# Mutating a minibinder against an Ehrlichia japonica DnaJ domain protein

The target is a DnaJ domain protein from Ehrlichia japonica.

Target sequence: MSEIMASTLNKVMNEVNTYNHSKSTSSSLSKEEALEILGLEKNATQEQINAAYHKLMKSIHPDKGGSPYLAQKLNAARDTLLD

Starting binder: DKKIDKLVKKIEKAIKKGKKLVKKLKKEPGKDLTLISKTQKTIVLIAFLMARIIIVVEEDPVPEKRIKELEKFFKKVAKTLFKWLKALRKAENN

This is the structural model for those sequences.
């Protein structure tokens, strides 16, 4: 749809990934943080969690010029909520 | 359309939070790992909020005028985040 919005997000994701490439980041996600990342309410079902995860991963996946670091954070968010 | 407005407001709120965190990072004589972590989490959240706006724009018809406004907004947000990443690198090196 908008090439400029997608390109701008890709630049952000690349800079975030570069910053974290050589850094050891030990940050755990609270359930509140995971819900914010996925855009979900407290009572989200497993199906809602997986659907939100899939949509976001499609947008940020490294295969589409995304960020491995953000993909790891998205995985952590999903795992936190499904725990 | 209302979904986009909510997401823009969430980004603006997160930017206000991040500006305060970065201001504290520059003033702290000791490198506070909590401030670095909170700033990094705020950057990550904003990136995901931007991705969520793109998803909404792809799923729903959005007027071209609104898309141009969002493009300008995205560019402003990105510039802010690049400044914060630079500040984080400085804080970790000092």
């Amino acid at each position: 749809m908008s090439e400029i919005m997608a390109s701008t997000l890709n630049k952000v994701m690349n800079e975030v990934n570069t910053y974290n490439h050589s850094k050891s980041t030990s940050s755990s996600l609270s359930k509140e943080e995971a819900l914010e990342i996925l855009g979900l309410e407290k009572n989200a079902t497993q199906e809602q969690i997986n659907a939100a995860y899939h949509k976001l991963m499609k947008s940020i996946h490294p295969d589409k010029g995304g960020s491995p670091y953000l993909a790891q954070k998205l995985n952590a968010a999903r795992d936190t909520l499904l725990d | 359309d209302k979904k986009i407005d909510k997401l823009v407001k969430k980004i603006e709120k997160a930017i206000k939070k991040g500006k305060k965190l970065v201001k504290k990072l520059k003033k702290e004589p000791g490198k506070d790992l909590t401030l670095i972590s909170k700033t990094q989490k705020t950057i990550v959240l904003i990136a995901f909020l931007m991705a969520r706006i793109i998803i909404v724009v792809e799923e729903d018809p959005v007027p071209e005028k609104r898309i141009k406004e969002l493009e300008k907004f995205f560019k402003k947000v990105a510039k802010t985040l690049f400044k914060w990443l630079k500040a984080l690198r400085k804080a970790e090196n000092n």

Every structure and every effect of a mutation described here is a computer prediction, not a measurement.

## Lys41 to Trp, Ile53 to Tyr, Arg89 to Met

The binder's Lys41 forms a salt bridge with target Glu33, Ile53 grazes target Met5, and Arg89 lies against target Tyr19. With all three mutated, where does the design stand?

Predicted binding is level with the starting binder, which remains the current lead. Trp41 trades the salt bridge for contact with target Glu33 and Ile37, while Tyr53 and Met89 rest on their predecessors' partners. Gains and losses may cancel.

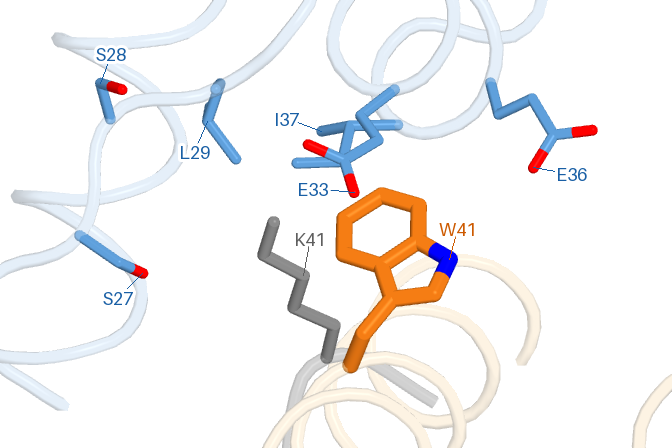
Lys41 to Trp near target Glu33 and Ile37, with the old side chain gray, the new one orange and target residues blue. These views use one predicted model apiece and draw its polar contacts as dashes; only those that persist from model to model count as bonds in the text.

## Glu12 to Lys, Gln40 to Asn

The binder's Glu12 has no lasting contact with the target, while Gln40 touches target Tyr19 and hydrogen-bonds to target Asn20. How does the double mutant fare?

It fares better in the prediction and becomes the current lead. Asn40 keeps both interactions and adds a hydrogen bond to target Tyr69, so the shorter amide may fit this polar spot better. Lys12 makes no regular contact, though its reversed charge could also contribute.

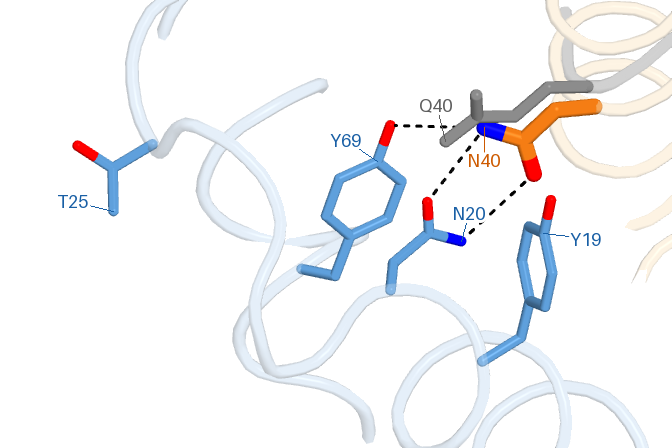
Gln40 to Asn among target Tyr19, Asn20 and Tyr69.

## Phe48 to Ala, Glu71 to Asp

The binder's Phe48 nestles among target Ile37, Ile60, Leu70, Lys73 and Leu74. Its Glu71 hydrogen-bonds to target Ser2 and touches Ile4 and Met5. Do these mutations tighten or loosen the modelled complex?

They loosen it. Ala48 only brushes target Ile37 and Leu56, and Asp71 keeps just the Ile4 contact. An emptied hydrophobic pocket and a lost hydrogen bond are both plausible costs.

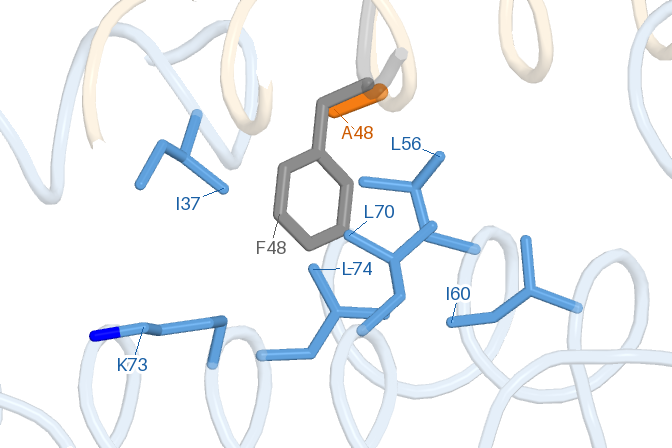
Phe48 to Ala amid target Ile37, Ile60, Leu70 and Leu74.

## Phe82 to Asp, Arg89 to Leu, Glu92 to Trp

The binder's Phe82 covers target Lys11, Val12 and Glu15. Arg89 and Glu92 both meet target Tyr19, with Glu92 hydrogen-bonding to it and forming a salt bridge with target Lys23. Will the replacements engage the target more strongly?

No, predicted binding is about as strong, and the lead stays. Asp82 sits near the like charge of target Glu15, Leu89 makes only glancing contact, and Trp92 leans on target Lys23. The contacts do not explain why this costs so little.

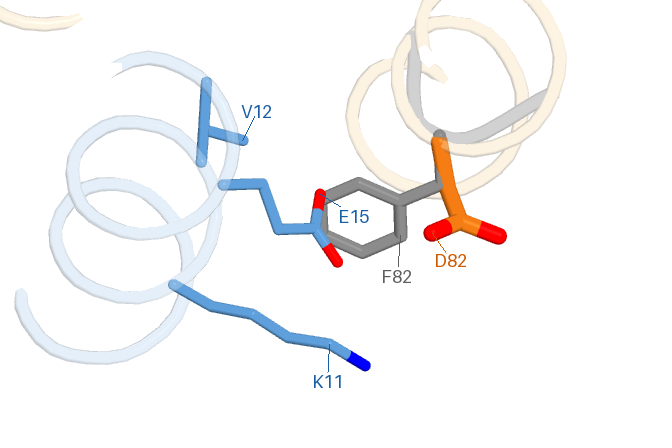
Phe82 to Asp beside target Lys11, Val12 and Glu15.

## Phe48 to Leu, Arg52 to Gln, Leu70 to Tyr

Near the pocket holding Phe48, the binder's Arg52 hydrogen-bonds to the backbone of target Glu36 and lies along Gly39 and Leu56. The binder's own Leu70 touches target Met5. Is binding tightened or loosened?

Loosened, going by the prediction. Leu48 reaches only target Ile37 and Leu74, Gln52 keeps only target Leu56, and Tyr70 stays on target Met5. Leucine probably underfills the pocket, and glutamine may be too short for the backbone hydrogen bond.

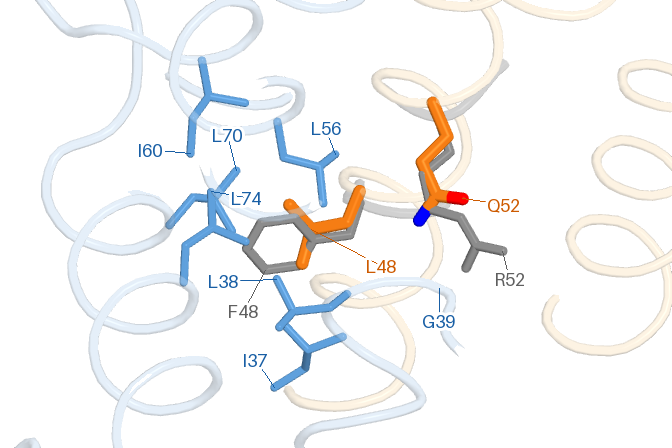
Phe48 to Leu and Arg52 to Gln near target Ile37, Gly39, Leu56 and Leu74.

## Ile43 to Lys, Ile55 to Thr, Glu92 to Arg

The binder's Ile43 skims target Val16, Ile55 rests on target Lys55 and Leu56, and Glu92 links target Tyr19 and Lys23. Where does this design stand against the current lead?

It falls far behind in predicted binding. Lys43 gains a salt bridge with target Glu15, but Thr55 loses target Leu56, and Arg92 gives up target Lys23 while bonding to the Tyr19 backbone. Binder Asn40 also loses its bond to target Tyr69. Replacing two isoleucines with polar residues may weaken the hydrophobic interface, though no single mutation can be blamed.

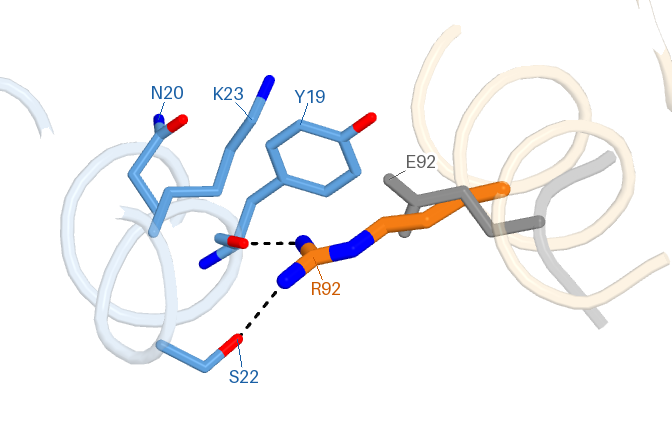
Glu92 to Arg beside target Tyr19 and Lys23.

## Asp32 to Ala, Ala47 to Val, Arg66 to Glu

The binder's Asp32 and Arg66 make no consistent target contact, and Ala47 is only just within reach of target Leu9, Val12 and Leu70. How does this combination fare?

It fares better in the model and takes over as the current lead. Val47 settles against target Leu70, plausibly filling spare hydrophobic space. Ala32 and Glu66 remain off the interface but could act through charge or helix stability, so the credit is shared.

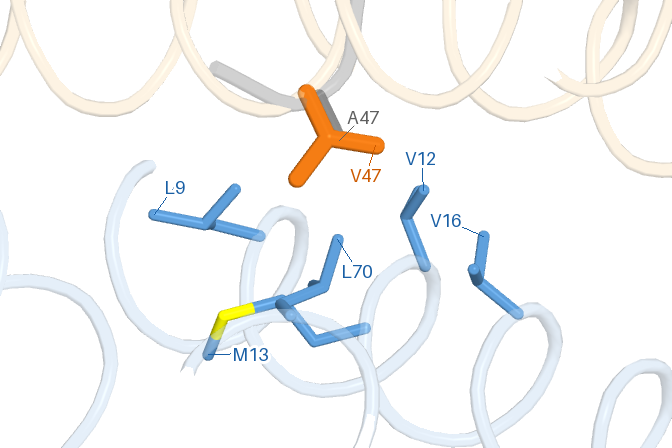
Ala47 to Val among target Leu9, Val12 and Leu70.

## Glu71 to Gln, Leu88 to Trp, Glu92 to Trp

The binder's Glu71 hydrogen-bonds to target Ser2, Leu88 lies against target Tyr19, and Glu92 holds target Tyr19 and Lys23. In the model, does this set tighten or loosen the complex?

It loosens the complex. Gln71 bonds to the backbone of target Met1 instead, Trp88 spans target Tyr19 and Asn20, and Trp92 touches target Lys23. Trp92 was tolerated in an earlier design, which points suspicion toward the lost Ser2 bond or the bulk at position 88.

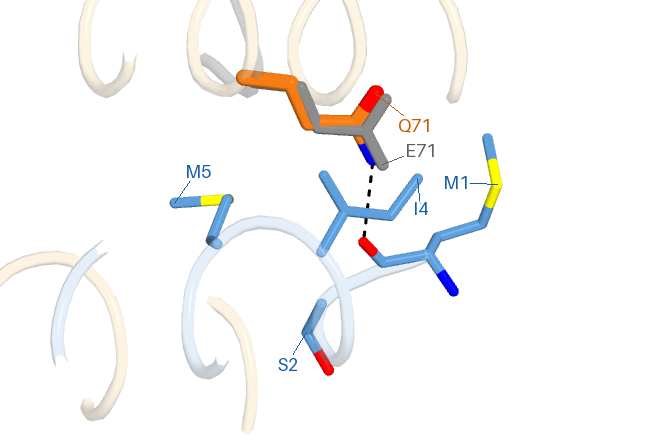
Glu71 to Gln near target Met1, Ser2, Ile4 and Met5.

## Ala51 to Ile, Ile54 to Val

The binder's Ala51 lightly contacts target Leu9, Leu56, Ser59 and Ile60, while Ile54 sits against target Met1, Met5 and Leu9. Will enlarging one and trimming the other engage the target more strongly?

No, the predicted strength is about the same, so the lead stands. Ile51 fits against target Leu9, Met13, Leu56 and Ile60, while Val54 retains only Leu9. Hydrophobic contact gained at one position may offset that lost at the other.

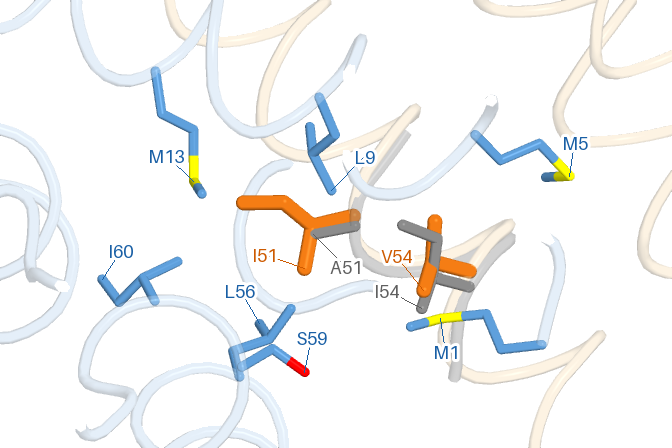
Ala51 to Ile and Ile54 to Val near target Met5, Leu9, Leu56 and Ile60.

## Leu45 to Met, Ile67 to Leu, Leu88 to Val

The binder's Leu45 touches target Glu36, Ile67 grazes target Ser2 and Met5, and Leu88 meets target Tyr19. Do these swaps tighten or loosen binding?

Neither, according to the prediction, and they are not kept. Met45 extends to target Ile37, Leu67 rests on Ser2, and Val88 still meets Tyr19. Binder Lys10 and Arg52 gain salt bridges to target Glu36, with no evident net benefit. The conservative swaps seem to preserve the fit.

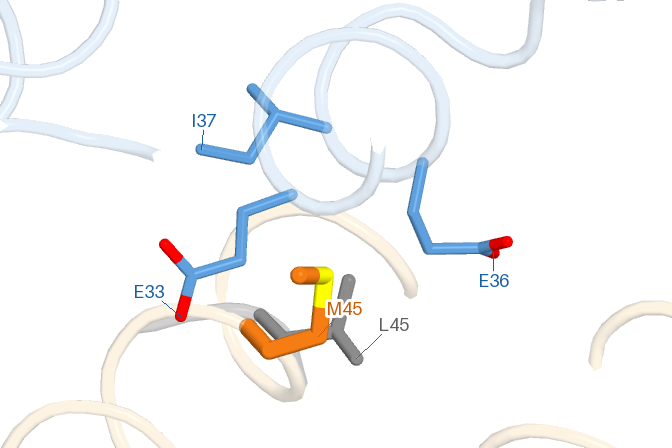
Leu45 to Met beside target Glu36 and Ile37.

## Val47 to Leu, Ala51 to Gly, Glu71 to Leu

The binder's Val47 contacts target Leu70, Ala51 sits loosely near target Leu56 and Ser59, and Glu71 bonds to target Ser2. Where does the triple mutant stand?

Its predicted binding is behind the current lead's. Leu47 adds target Leu9, Val12, Met13 and Val16, and the Gly51 backbone hydrogen-bonds to target Ser59. Leu71 touches target Ile4 and Met5 but cannot bond to Ser2. That loss, or glycine's tendency to destabilize helices, may outweigh the added contacts.

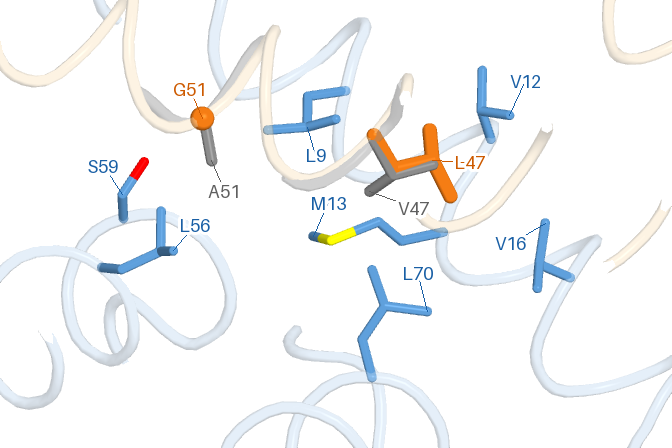
Val47 to Leu and Ala51 to Gly near target Val12, Met13, Ser59 and Leu70.

## Phe48 to Ile, Glu71 to Gln, Phe74 to Val

The binder's Phe48 fills the pocket around target Ile60 and Leu74, Glu71 bonds to target Ser2, and Phe74 covers target Met5 and Thr8. How does the design fare with all three replaced?

It fares worse in the model. Ile48 reaches only target Ile37 and Leu56, and Gln71 again switches to the target Met1 backbone. Val74 keeps the old partners, making positions 48 and 71 the likelier sources of the decline.

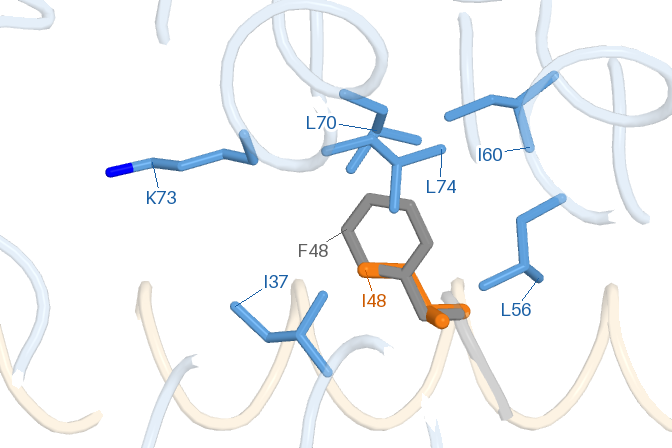
Phe48 to Ile amid target Ile37, Leu56, Ile60 and Leu74.

## Arg52 to Phe, Glu59 to Tyr, Leu70 to Lys

The binder's Arg52 bonds to the target Glu36 backbone, Glu59 forms a salt bridge with target Lys55, and Leu70 rests on target Met5. Is the computed complex tighter or looser with these mutations?

It is much looser. Phe52 lies along target Leu38, Gly39 and Leu56 without the hydrogen bond, Tyr59 hardly reaches target Lys55, and Lys70 brings a charge beside hydrophobic target Met5. Positions 52 and 70 also changed together in an earlier weakened design, so either could be responsible.

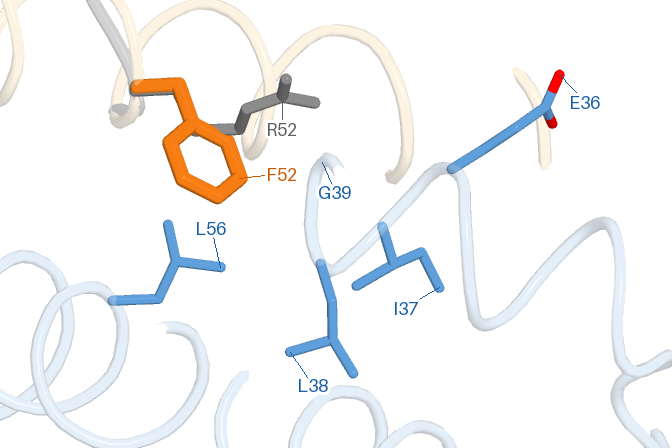
Arg52 to Phe near target Glu36, Leu38, Gly39 and Leu56.

## Ile53 to Glu, Glu59 to Lys, Arg89 to Gln

In the current lead, Ile53 brushes target Met5, Glu59 pairs with target Lys55, and Arg89 touches target Tyr19 while pairing with Glu15. Will this design engage the target more strongly?

No, the model has it about as strong, leaving the lead in place. Glu53 remains marginal, Lys59 faces the like charge of target Lys55, and Gln89 only skims target Tyr19. Both salt bridges appear dispensable, perhaps because water competes for such charges.

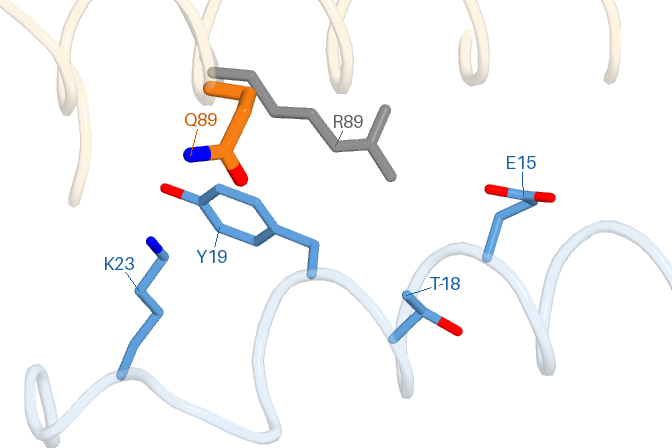
Arg89 to Gln beside target Glu15 and Tyr19.

## Val47 to Thr, Phe74 to Leu, Leu88 to Lys

The binder's Val47 meets target Leu70, Phe74 covers target Met5 and Thr8, and Leu88 touches target Tyr19. Is binding tightened or loosened?

Seemingly neither in the prediction, so the lead is unchanged. Thr47 shifts to target Val12, Leu74 keeps Met5, and Lys88 grazes Tyr19 and Asn20. Threonine's valine-like shape may suffice, and the contact with target Leu70 looks nonessential.

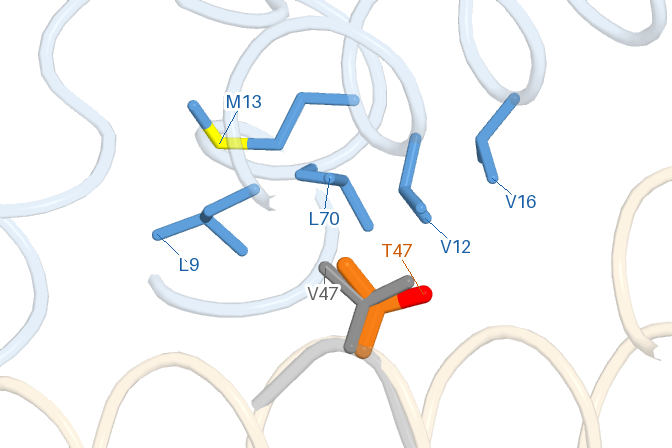
Val47 to Thr among target Leu9, Val12 and Leu70.

## Leu45 to Phe, Glu59 to Thr

The binder's Leu45 lies against target Glu36, and Glu59 pairs with target Lys55. Where does this double mutant stand?

It trails the current lead in predicted binding. Phe45 still touches target Glu36, while Thr59 loses contact with the target. Since Lys59 was tolerated, the missing salt bridge is a weak explanation. A rigid ring may suit position 45 less than leucine or methionine, but the contacts do not settle it.

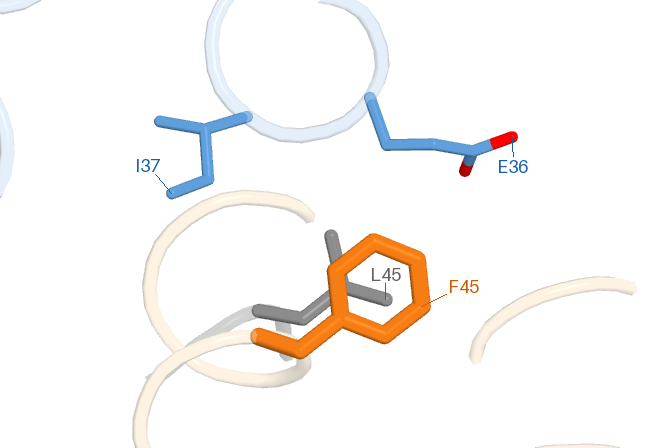
Leu45 to Phe beside target Glu36 and Ile37.

## What this target wants from a binder

The best design overall carries Glu12 to Lys, Asp32 to Ala, Gln40 to Asn, Ala47 to Val and Arg66 to Glu. It has a confidently modelled interface and is predicted to bind better than the starting binder.

Final binder: DKKIDKLVKKIKKAIKKGKKLVKKLKKEPGKALTLISKTNKTIVLIVFLMARIIIVVEEDPVPEKEIKELEKFFKKVAKTLFKWLKALRKAENN

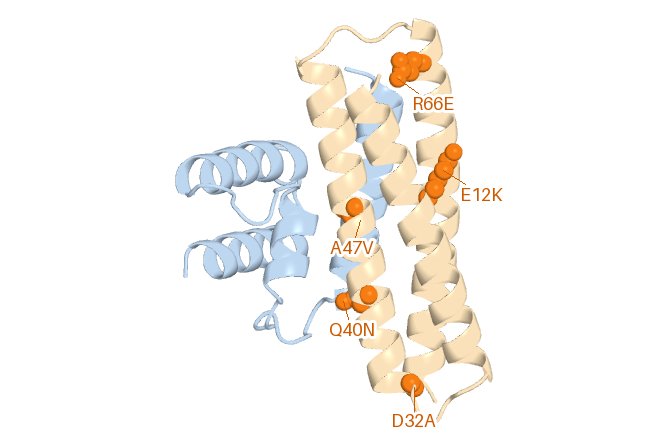
The final complex, with the target pale blue, the binder pale orange and side chains that differ from the start as orange spheres.

The binder's second and third helices carry the interface. The predictions favor a large aromatic residue, Phe48, in the pocket formed by target Ile37, Ile60, Leu70 and Leu74, and Glu71 reaching target Ser2. Every design replacing either lost ground, though always alongside other mutations.

They also favor Asn40 bonding to target Asn20 and Tyr69, a small branched side chain at binder position 47, and Arg52 reaching the target Glu36 backbone. Binder positions 43, 55 and 70 seem best left hydrophobic, since the largest predicted drops came in designs that made them polar or charged. Glycine at 51 and phenylalanine at 45 also warrant caution.

Binder positions 41, 53, 59, 82, 89 and 92 look more forgiving, each accepting very different chemistry in at least one design. Overall, the predictions favor preserving the filled pocket and well-placed hydrogen bonds over adding bulk or salt bridges.